Researcher: The target is a TPR repeat family protein from Orientia tsutsugamushi.

Target sequence: MLLIDNYDIAIKHKPDLAEAYMNKGVALRKLGQHQEAIKKFNLAIKYQPGFAEAYMNKGDTLKQLGQREKAIKNFELAIKYNPGLIAPYISNVLKKLEMQ

Starting minibinder: MEASLSAEELVARLESLLRAIIRLRRSGSSEADLRRVRRRKDAVEELIERYLRRKGISPREALDDVFDLLAIAFRLLAADADDDERRRRRAA

Folding the sequences together gives this model.
Amino acid sequence: MLLIDNYDIAIKHKPDLAEAYMNKGVALRKLGQHQEAIKKFNLAIKYQPGFAEAYMNKGDTLKQLGQREKAIKNFELAIKYNPGLIAPYISNVLKKLEMQ
Amino acid sequence: MEASLSAEELVARLESLLRAIIRLRRSGSSEADLRRVRRRKDAVEELIERYLRRKGISPREALDDVFDLLAIAFRLLAADADDDERRRRRAA
Repeated sequence: MLLIDNYDIAIKHKPDLAEAYMNKGVALRKLGQHQEAIKKFNLAIKYQPGFAEAYMNKGDTLKQLGQREKAIKNFELAIKYNPGLIAPYISNVLKKLEMQ
Repeated sequence: MEASLSAEELVARLESLLRAIIRLRRSGSSEADLRRVRRRKDAVEELIERYLRRKGISPREALDDVFDLLAIAFRLLAADADDDERRRRRAA
């Protein structure tokens, strides 16, 4: 009997890995470690290529680094995969400005 | 005009606009659809600018993210409409 099914089961849970990497990237961004955050968002995208939230977070981080053209390309992919992310993102921006 | 919109009301208008863009990308859009969506986008952007001015916040810095995201959504819609038009011309 082969144990290939166990490896296939582990490989098929890549979406869990993608989410973990995305969460790690968000934490690193909050610490100001933007380049390390981008590395984690890239890993999230690698394990789930349609992960719109990872593209949105990557775009936001690139924008904070002043890399506007790269940020726009990632925002385009985020919107392509889930346009519903735009309204919550803008709401959070407005809330932060209102608190100031 | 609509001088007293809350942040919640602005988000609701943004959501309505985005749902319209998504619907048009799926069903196809005409030049009239694009003009209507552009007018709605411009109106929402003006409302956001007024909201920020009321809060004493510089609209240029705060609008960077908002306008970039709205511009991307509209550009994707316009690109789909242009591709659809090219297909119709070749099929005719």

Modeller: All structures and binding effects here are computational predictions, not experimental measurements.

Researcher: Binder Y51, in helix 2, rests against target L94 and hydrogen-bonds to E98. Any binding benefit from Y51I?

Modeller: No predicted benefit, no harm. Isoleucine makes no lasting target contact, so the tyrosine's interactions seem dispensable here. The starting design remains the baseline.

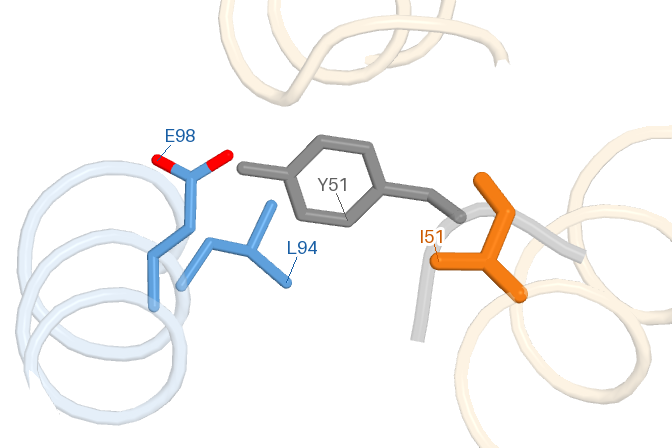
Y51I near target L94 and E98, with the old side chain gray, the new one orange and target residues blue. Each close-up shows one of several predicted models, with close polar atoms joined by dashes; the text counts only contacts that most of the models share.

Researcher: Binder L69, in helix 3, sits among target M56, F75, I86 and Y89. Describe the binding consequence of L69R.

Modeller: Decline, as predicted. No reliable binding pose emerges, probably because this hydrophobic pocket cannot compensate a buried charge.

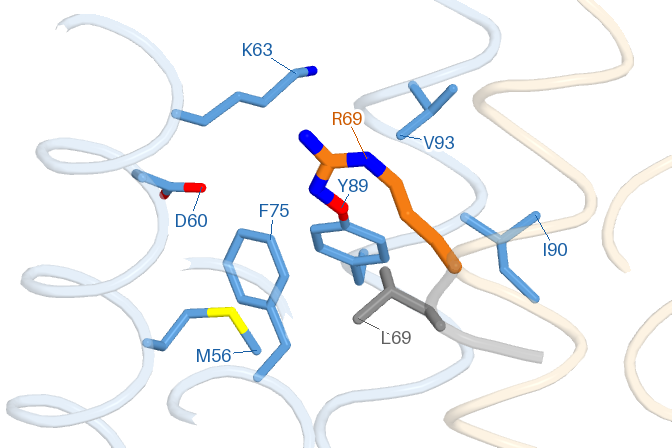
L69R with target M56, D60, K63, F75 and Y89.

Researcher: With L69M, in that same pocket, does binding go down?

Modeller: No, predicted binding goes up sharply. Methionine keeps all four neighbours and adds target I79, likely because its longer, flexible, nonpolar chain fits the pocket better. Elsewhere, binder D64, V66 and L70 gain contacts with target R68, Y89 and I86 respectively, while binder I72 loses target F75. This candidate becomes the baseline.

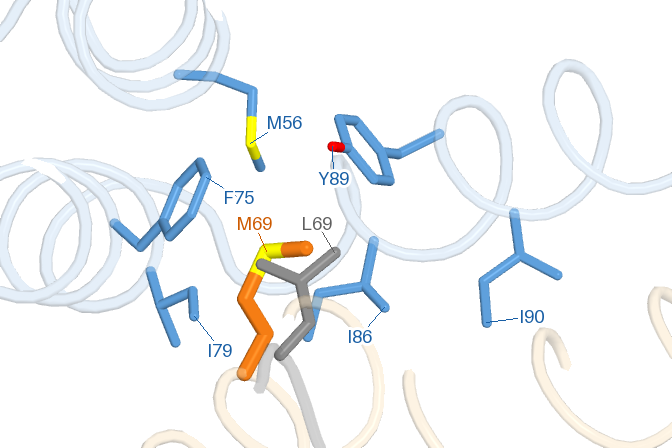
L69M among target M56, F75, I79, I86 and Y89.

Researcher: In helix 3, binder A62 grazes target V93 and L97, and binder L63 leans on V93. Any benefit from A62E+L63R?

Modeller: None. It's a major predicted liability, with no dependable pose. Both mutations put charges beside nonpolar target residues, so either could be responsible.

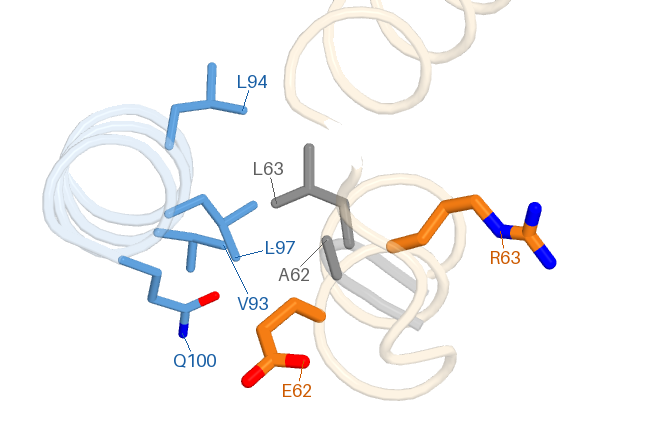
A62E+L63R near target V93, L94 and L97.

Researcher: And A62E alone, replacing just that lightly touching alanine?

Modeller: Decline, predicted to be large. Glutamate reaches target V93, but binder A7 and Y51 lose target L94, and binder E15 loses target A87. Other contacts form along helix 3, suggesting that the binder shifts to accommodate the larger, charged group.

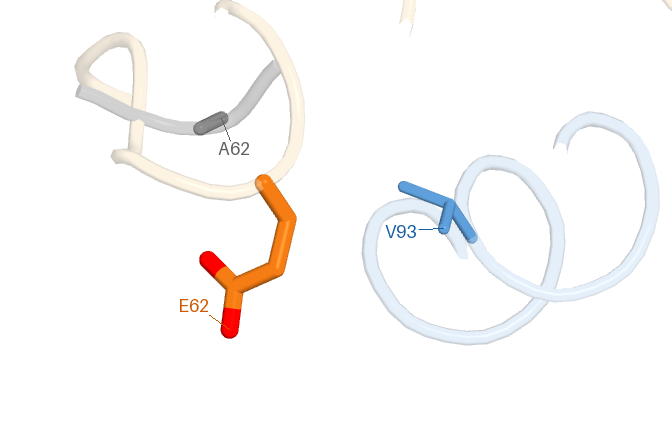
A62E beside target V93, with the old binder laid onto the new pose.

Researcher: Further along helix 3, binder I72 contacts target E76 and I79, and binder L76 contacts target I79 and K80. Does binding fall with I72K+L76Q?

Modeller: Yes, modelled binding falls steeply, and no convincing pose remains. Lysine might pair with target E76, but removing two hydrophobic partners of I79 at once probably costs more.

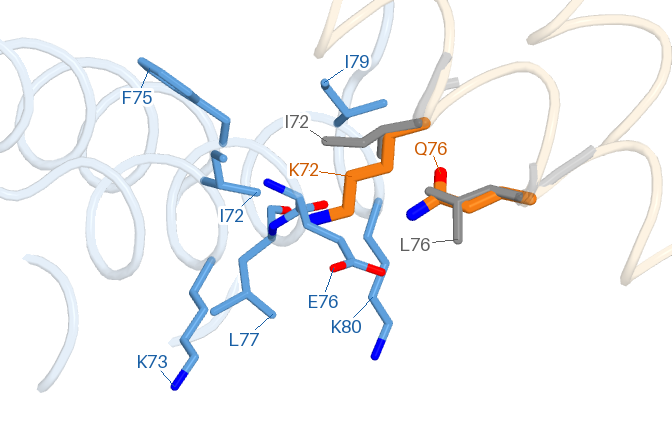
I72K+L76Q laid onto the earlier design's pose, near target E76, I79 and K80.

Researcher: Binder M69 fills its hydrophobic pocket, with binder I72 alongside on target E76 and I79. Any benefit from M69Y+I72R?

Modeller: None. The prediction is a severe liability, without a trustworthy pose. A rigid ring may crowd the pocket, and arginine may cover target I79 poorly, but the effects can't be separated.

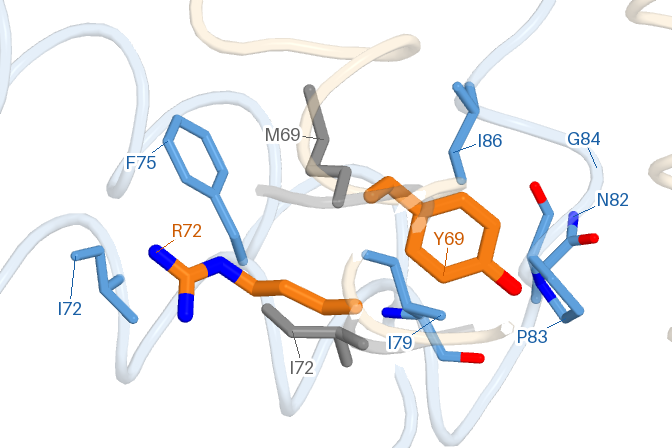
M69Y+I72R laid onto the earlier design's pose, near target F75, I79 and I86.

Researcher: Binder L63 rests on target V93. How would you sum up L63R alone?

Modeller: A large predicted decline. Arginine holds no steady contact. Binder D65 and V66 now meet target V93 and lose their packing against Y89, so the leucine may help seat helix 3. Each half of A62E+L63R is thus unfavorable by itself.

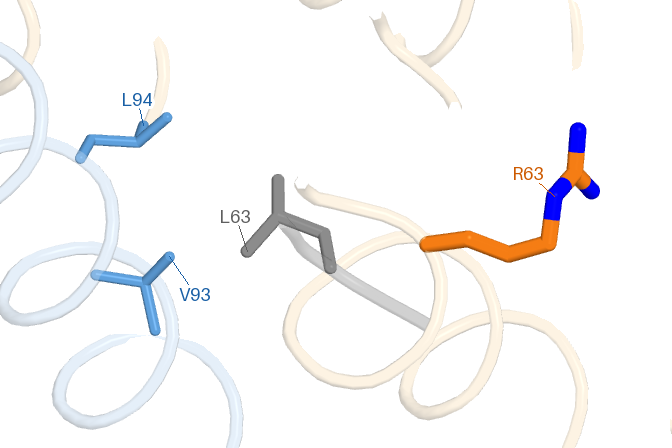
L63R beside target V93 and L94.

Researcher: Binder L18, in helix 1, touches target G84, I86 and A87, while binder R75 has no stable partner in the baseline. Does binding drop with L18V+R75Q?

Modeller: Yes, it is expected to drop a long way. Valine touches target P83 and I86 but not G84 or A87, and binder L70 loses target I86. Shorter reach is a plausible cause, though R75Q may contribute.

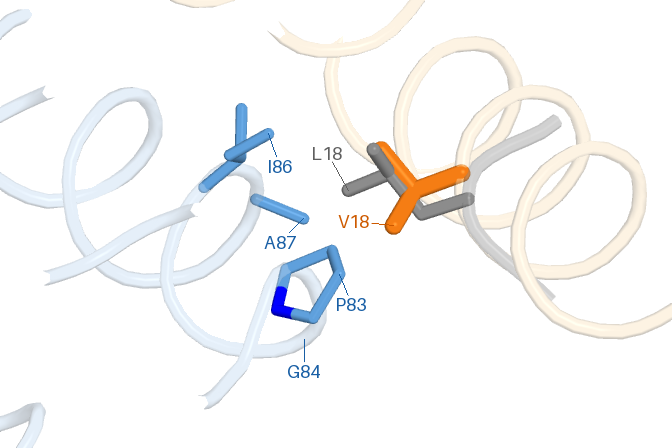
L18V with target P83, G84, I86 and A87.

Researcher: Any benefit from M69V+R75K, changing the binder's pocket methionine and that same unpartnered arginine?

Modeller: None. It's a serious computed liability, and the pose becomes uncertain. Valine is probably too short to span the pocket, although the conservative R75K can't be cleared.

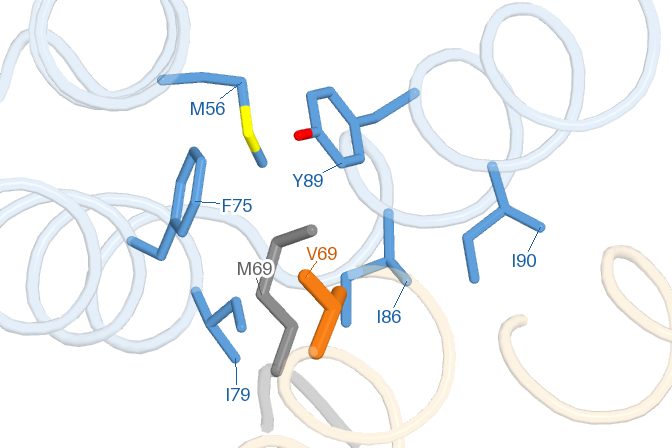
M69V among target M56, F75, I79, I86 and Y89.

Researcher: Binder E15, in helix 1, contacts target A87, and binder A73, in helix 3, skims target I79 and I86. E15D+A73L?

Modeller: Decline, a steep one in the prediction. Aspartate only brushes A87, leucine gains no firm contact, and binder Y51, V66 and L70 each lose some packing. Shortening one side chain or enlarging the other may disturb the fit.

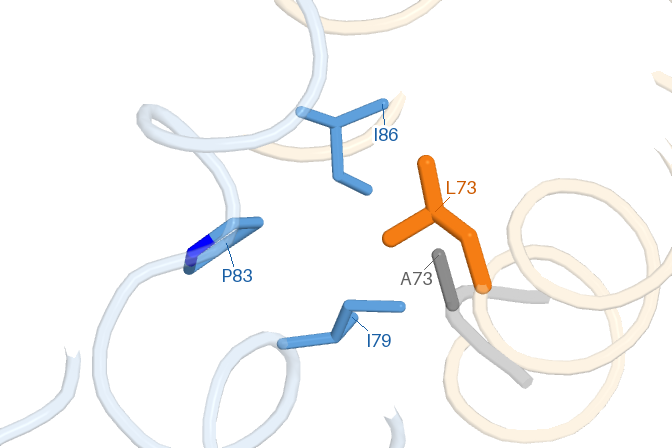
A73L near target I79, P83 and I86.

Researcher: Binder R25, in helix 1, hydrogen-bonds to the backbone of target K80. Binder L52, in helix 2, just reaches target L94 and L97. Does R25Y+L52V lower binding?

Modeller: Yes, predicted binding is far lower, with no reliable pose. Losing arginine's hydrogen bond could matter, as could valine's poorer fit in a helix.

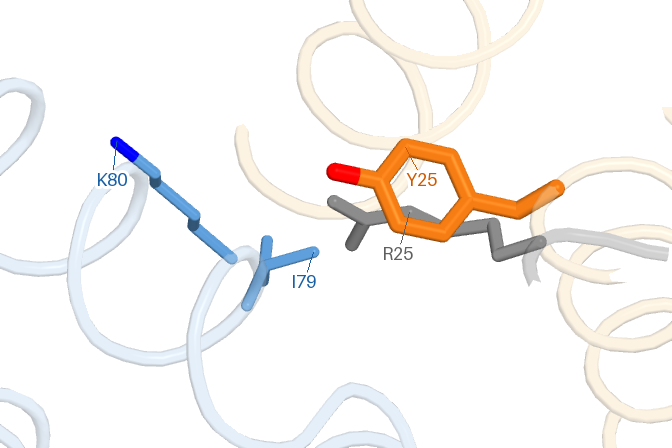
R25Y near target I79 and K80.

Researcher: Binder L14, in helix 1, lies against target I86, A87 and I90, and binder L70 also meets I86. Any benefit from L14T+L70R?

Modeller: None. It's a heavy predicted liability, leaving no credible pose. Adding a hydroxyl and a charge around target I86 probably spoils a hydrophobic patch.

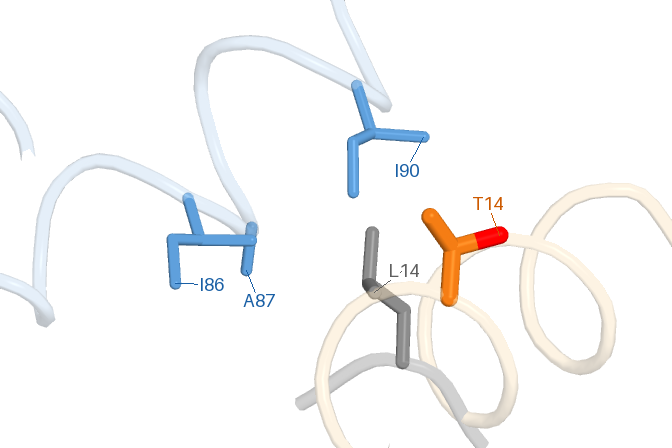
L14T beside target I86, A87 and I90.

Researcher: A verdict on L14F, on those same three target residues?

Modeller: Decline, computed to be large. Phenylalanine keeps target I86 and I90 but loses A87. Binder A7 and Y51 also leave target L94, and binder D64 loses its salt bridge to target R68. The ring may be too bulky for the helices to settle.

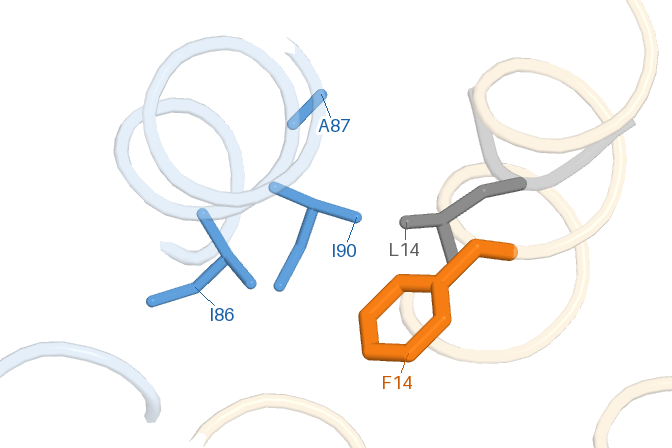
L14F beside target I86, A87 and I90.

Researcher: L14A+K55R changes that leucine and binder K55, in helix 2, which grazes target E98. Does binding go down?

Modeller: No, predicted binding goes up instead. Alanine only brushes target I90, and arginine still grazes E98. Binder V11 gains target A87, while binder D64 loses its bridge to target R68. A smaller residue may let helix 1 settle, but neither mutation can take sole credit. Both join the baseline.

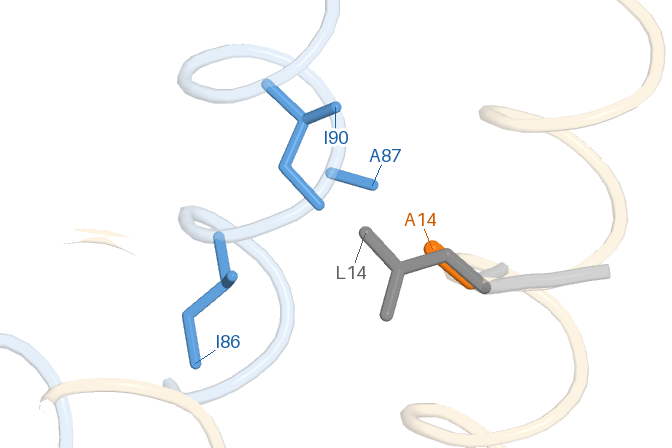
L14A beside target I86, A87 and I90.

Researcher: Binder S16, in helix 1, has no lasting target contact, and binder L76 lies on target I79 and K80. Any benefit from S16E+L76D?

Modeller: Yes, a predicted benefit. Glutamate has no steady partner and aspartate only skims I79 and K80, though binder D64 regains its bridge to target R68. Negative charge near target K80 might help, but the contacts don't settle the cause. This candidate is the new baseline.

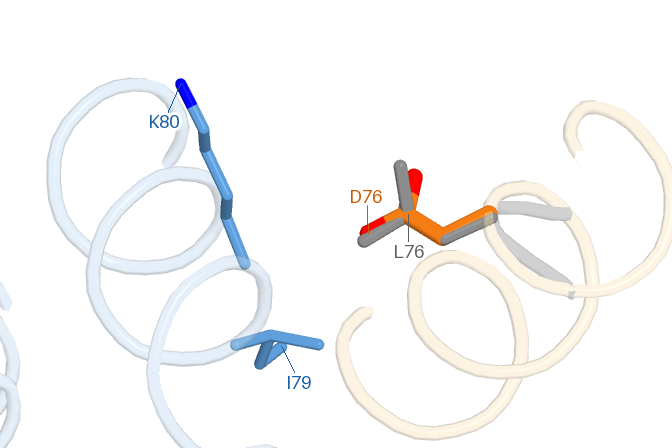
L76D near target I79 and K80.

Researcher: Early in helix 1, binder A7 touches target L94, and binder V11 touches target A87 and S91. Your short verdict on A7V+V11Y?

Modeller: A large modelled decline. Both keep their partners, with valine adding target E98 and tyrosine adding L94, but binder L18 loses target G84. The extra bulk may prop the helix out of position despite the added contacts.

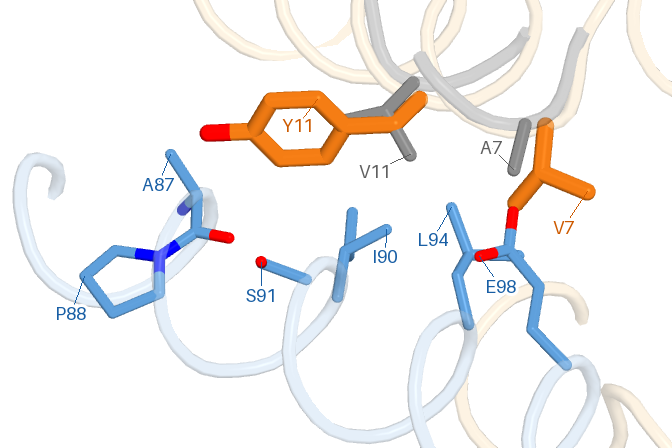
A7V+V11Y near target A87, S91, L94 and E98, with the old binder laid onto the new pose.

Researcher: Binder A7 rests on target L94, while binder E8 has no regular partner. Does binding fall with A7S+E8D?

Modeller: No, it is predicted to stay level. Serine keeps L94 and hydrogen-bonds to target E98, while aspartate stays unengaged. That bond may gain little over bonding to water. The baseline is unchanged.

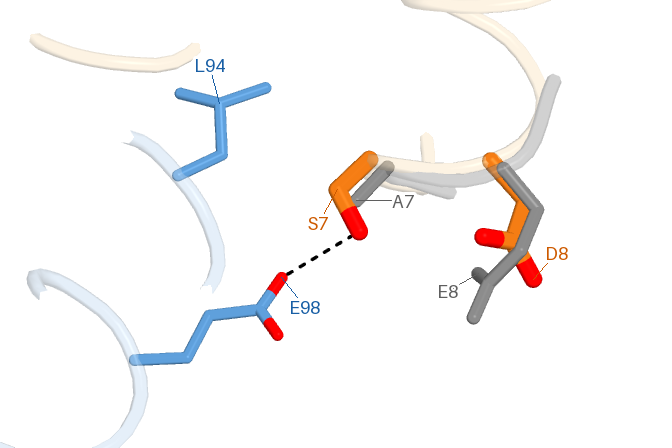
A7S+E8D near target L94 and E98.

Researcher: Binder V66, in helix 3, nestles against target Y89 and I90. Any benefit from V66I?

Modeller: None. It's a predicted liability. Isoleucine adds target V93, but binder L63 loses that contact, and binder D64 loses its salt bridges to target K63 and R68. One extra carbon seems enough to displace its neighbours.

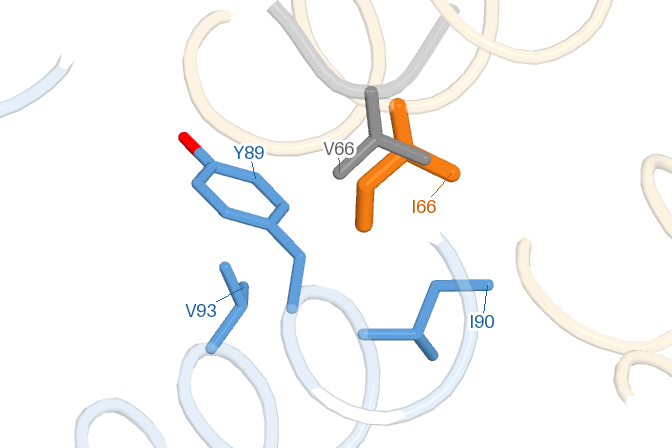
V66I among target Y89, I90 and V93.

Researcher: Which design is best overall?

Modeller: The one carrying L14A+S16E+K55R+L69M+L76D, which has a confidently modelled interface and is predicted to bind far better than the start.

Final sequence: MEASLSAEELVARAEELLRAIIRLRRSGSSEADLRRVRRRKDAVEELIERYLRRRGISPREALDDVFDMLAIAFRDLAADADDDERRRRRAA

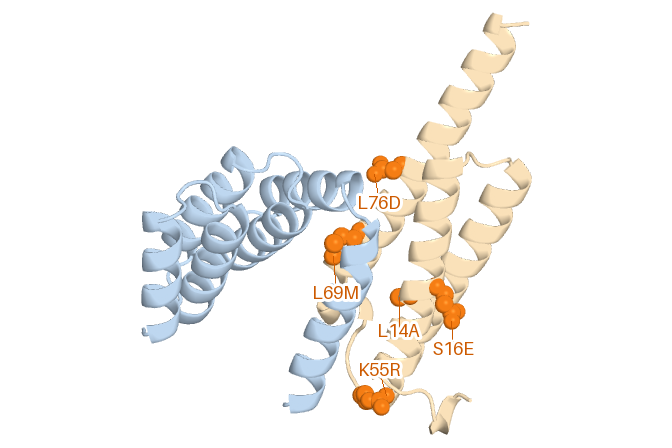
The whole final complex, with the target pale blue, the binder pale orange and side chains that differ from the start as orange spheres.

Researcher: What does this target want from a binder?

Modeller: The predictions favor closely fitted nonpolar side chains on helices 1 and 3. The clearest preference is methionine at binder position 69, against target M56, F75, I79, I86 and Y89. They also favor keeping binder A62, L63 and V66. Binder L18, R25, L70 and I72 look worth keeping too, as do small residues at 7, 11 and 14, though that evidence comes mostly from paired mutations.

Around this core, binder D64, D65 and D68 offer acidic partners to the target's K63 and R68 patch, and binder R75 pairs with target E76. Binder position 76 accepts aspartate, at least alongside S16E.

The predictions disfavor glutamate at binder position 62, arginine at 63 or 69, and extra bulk at 14 or 66. An added contact seems worth little if it unseats those around it.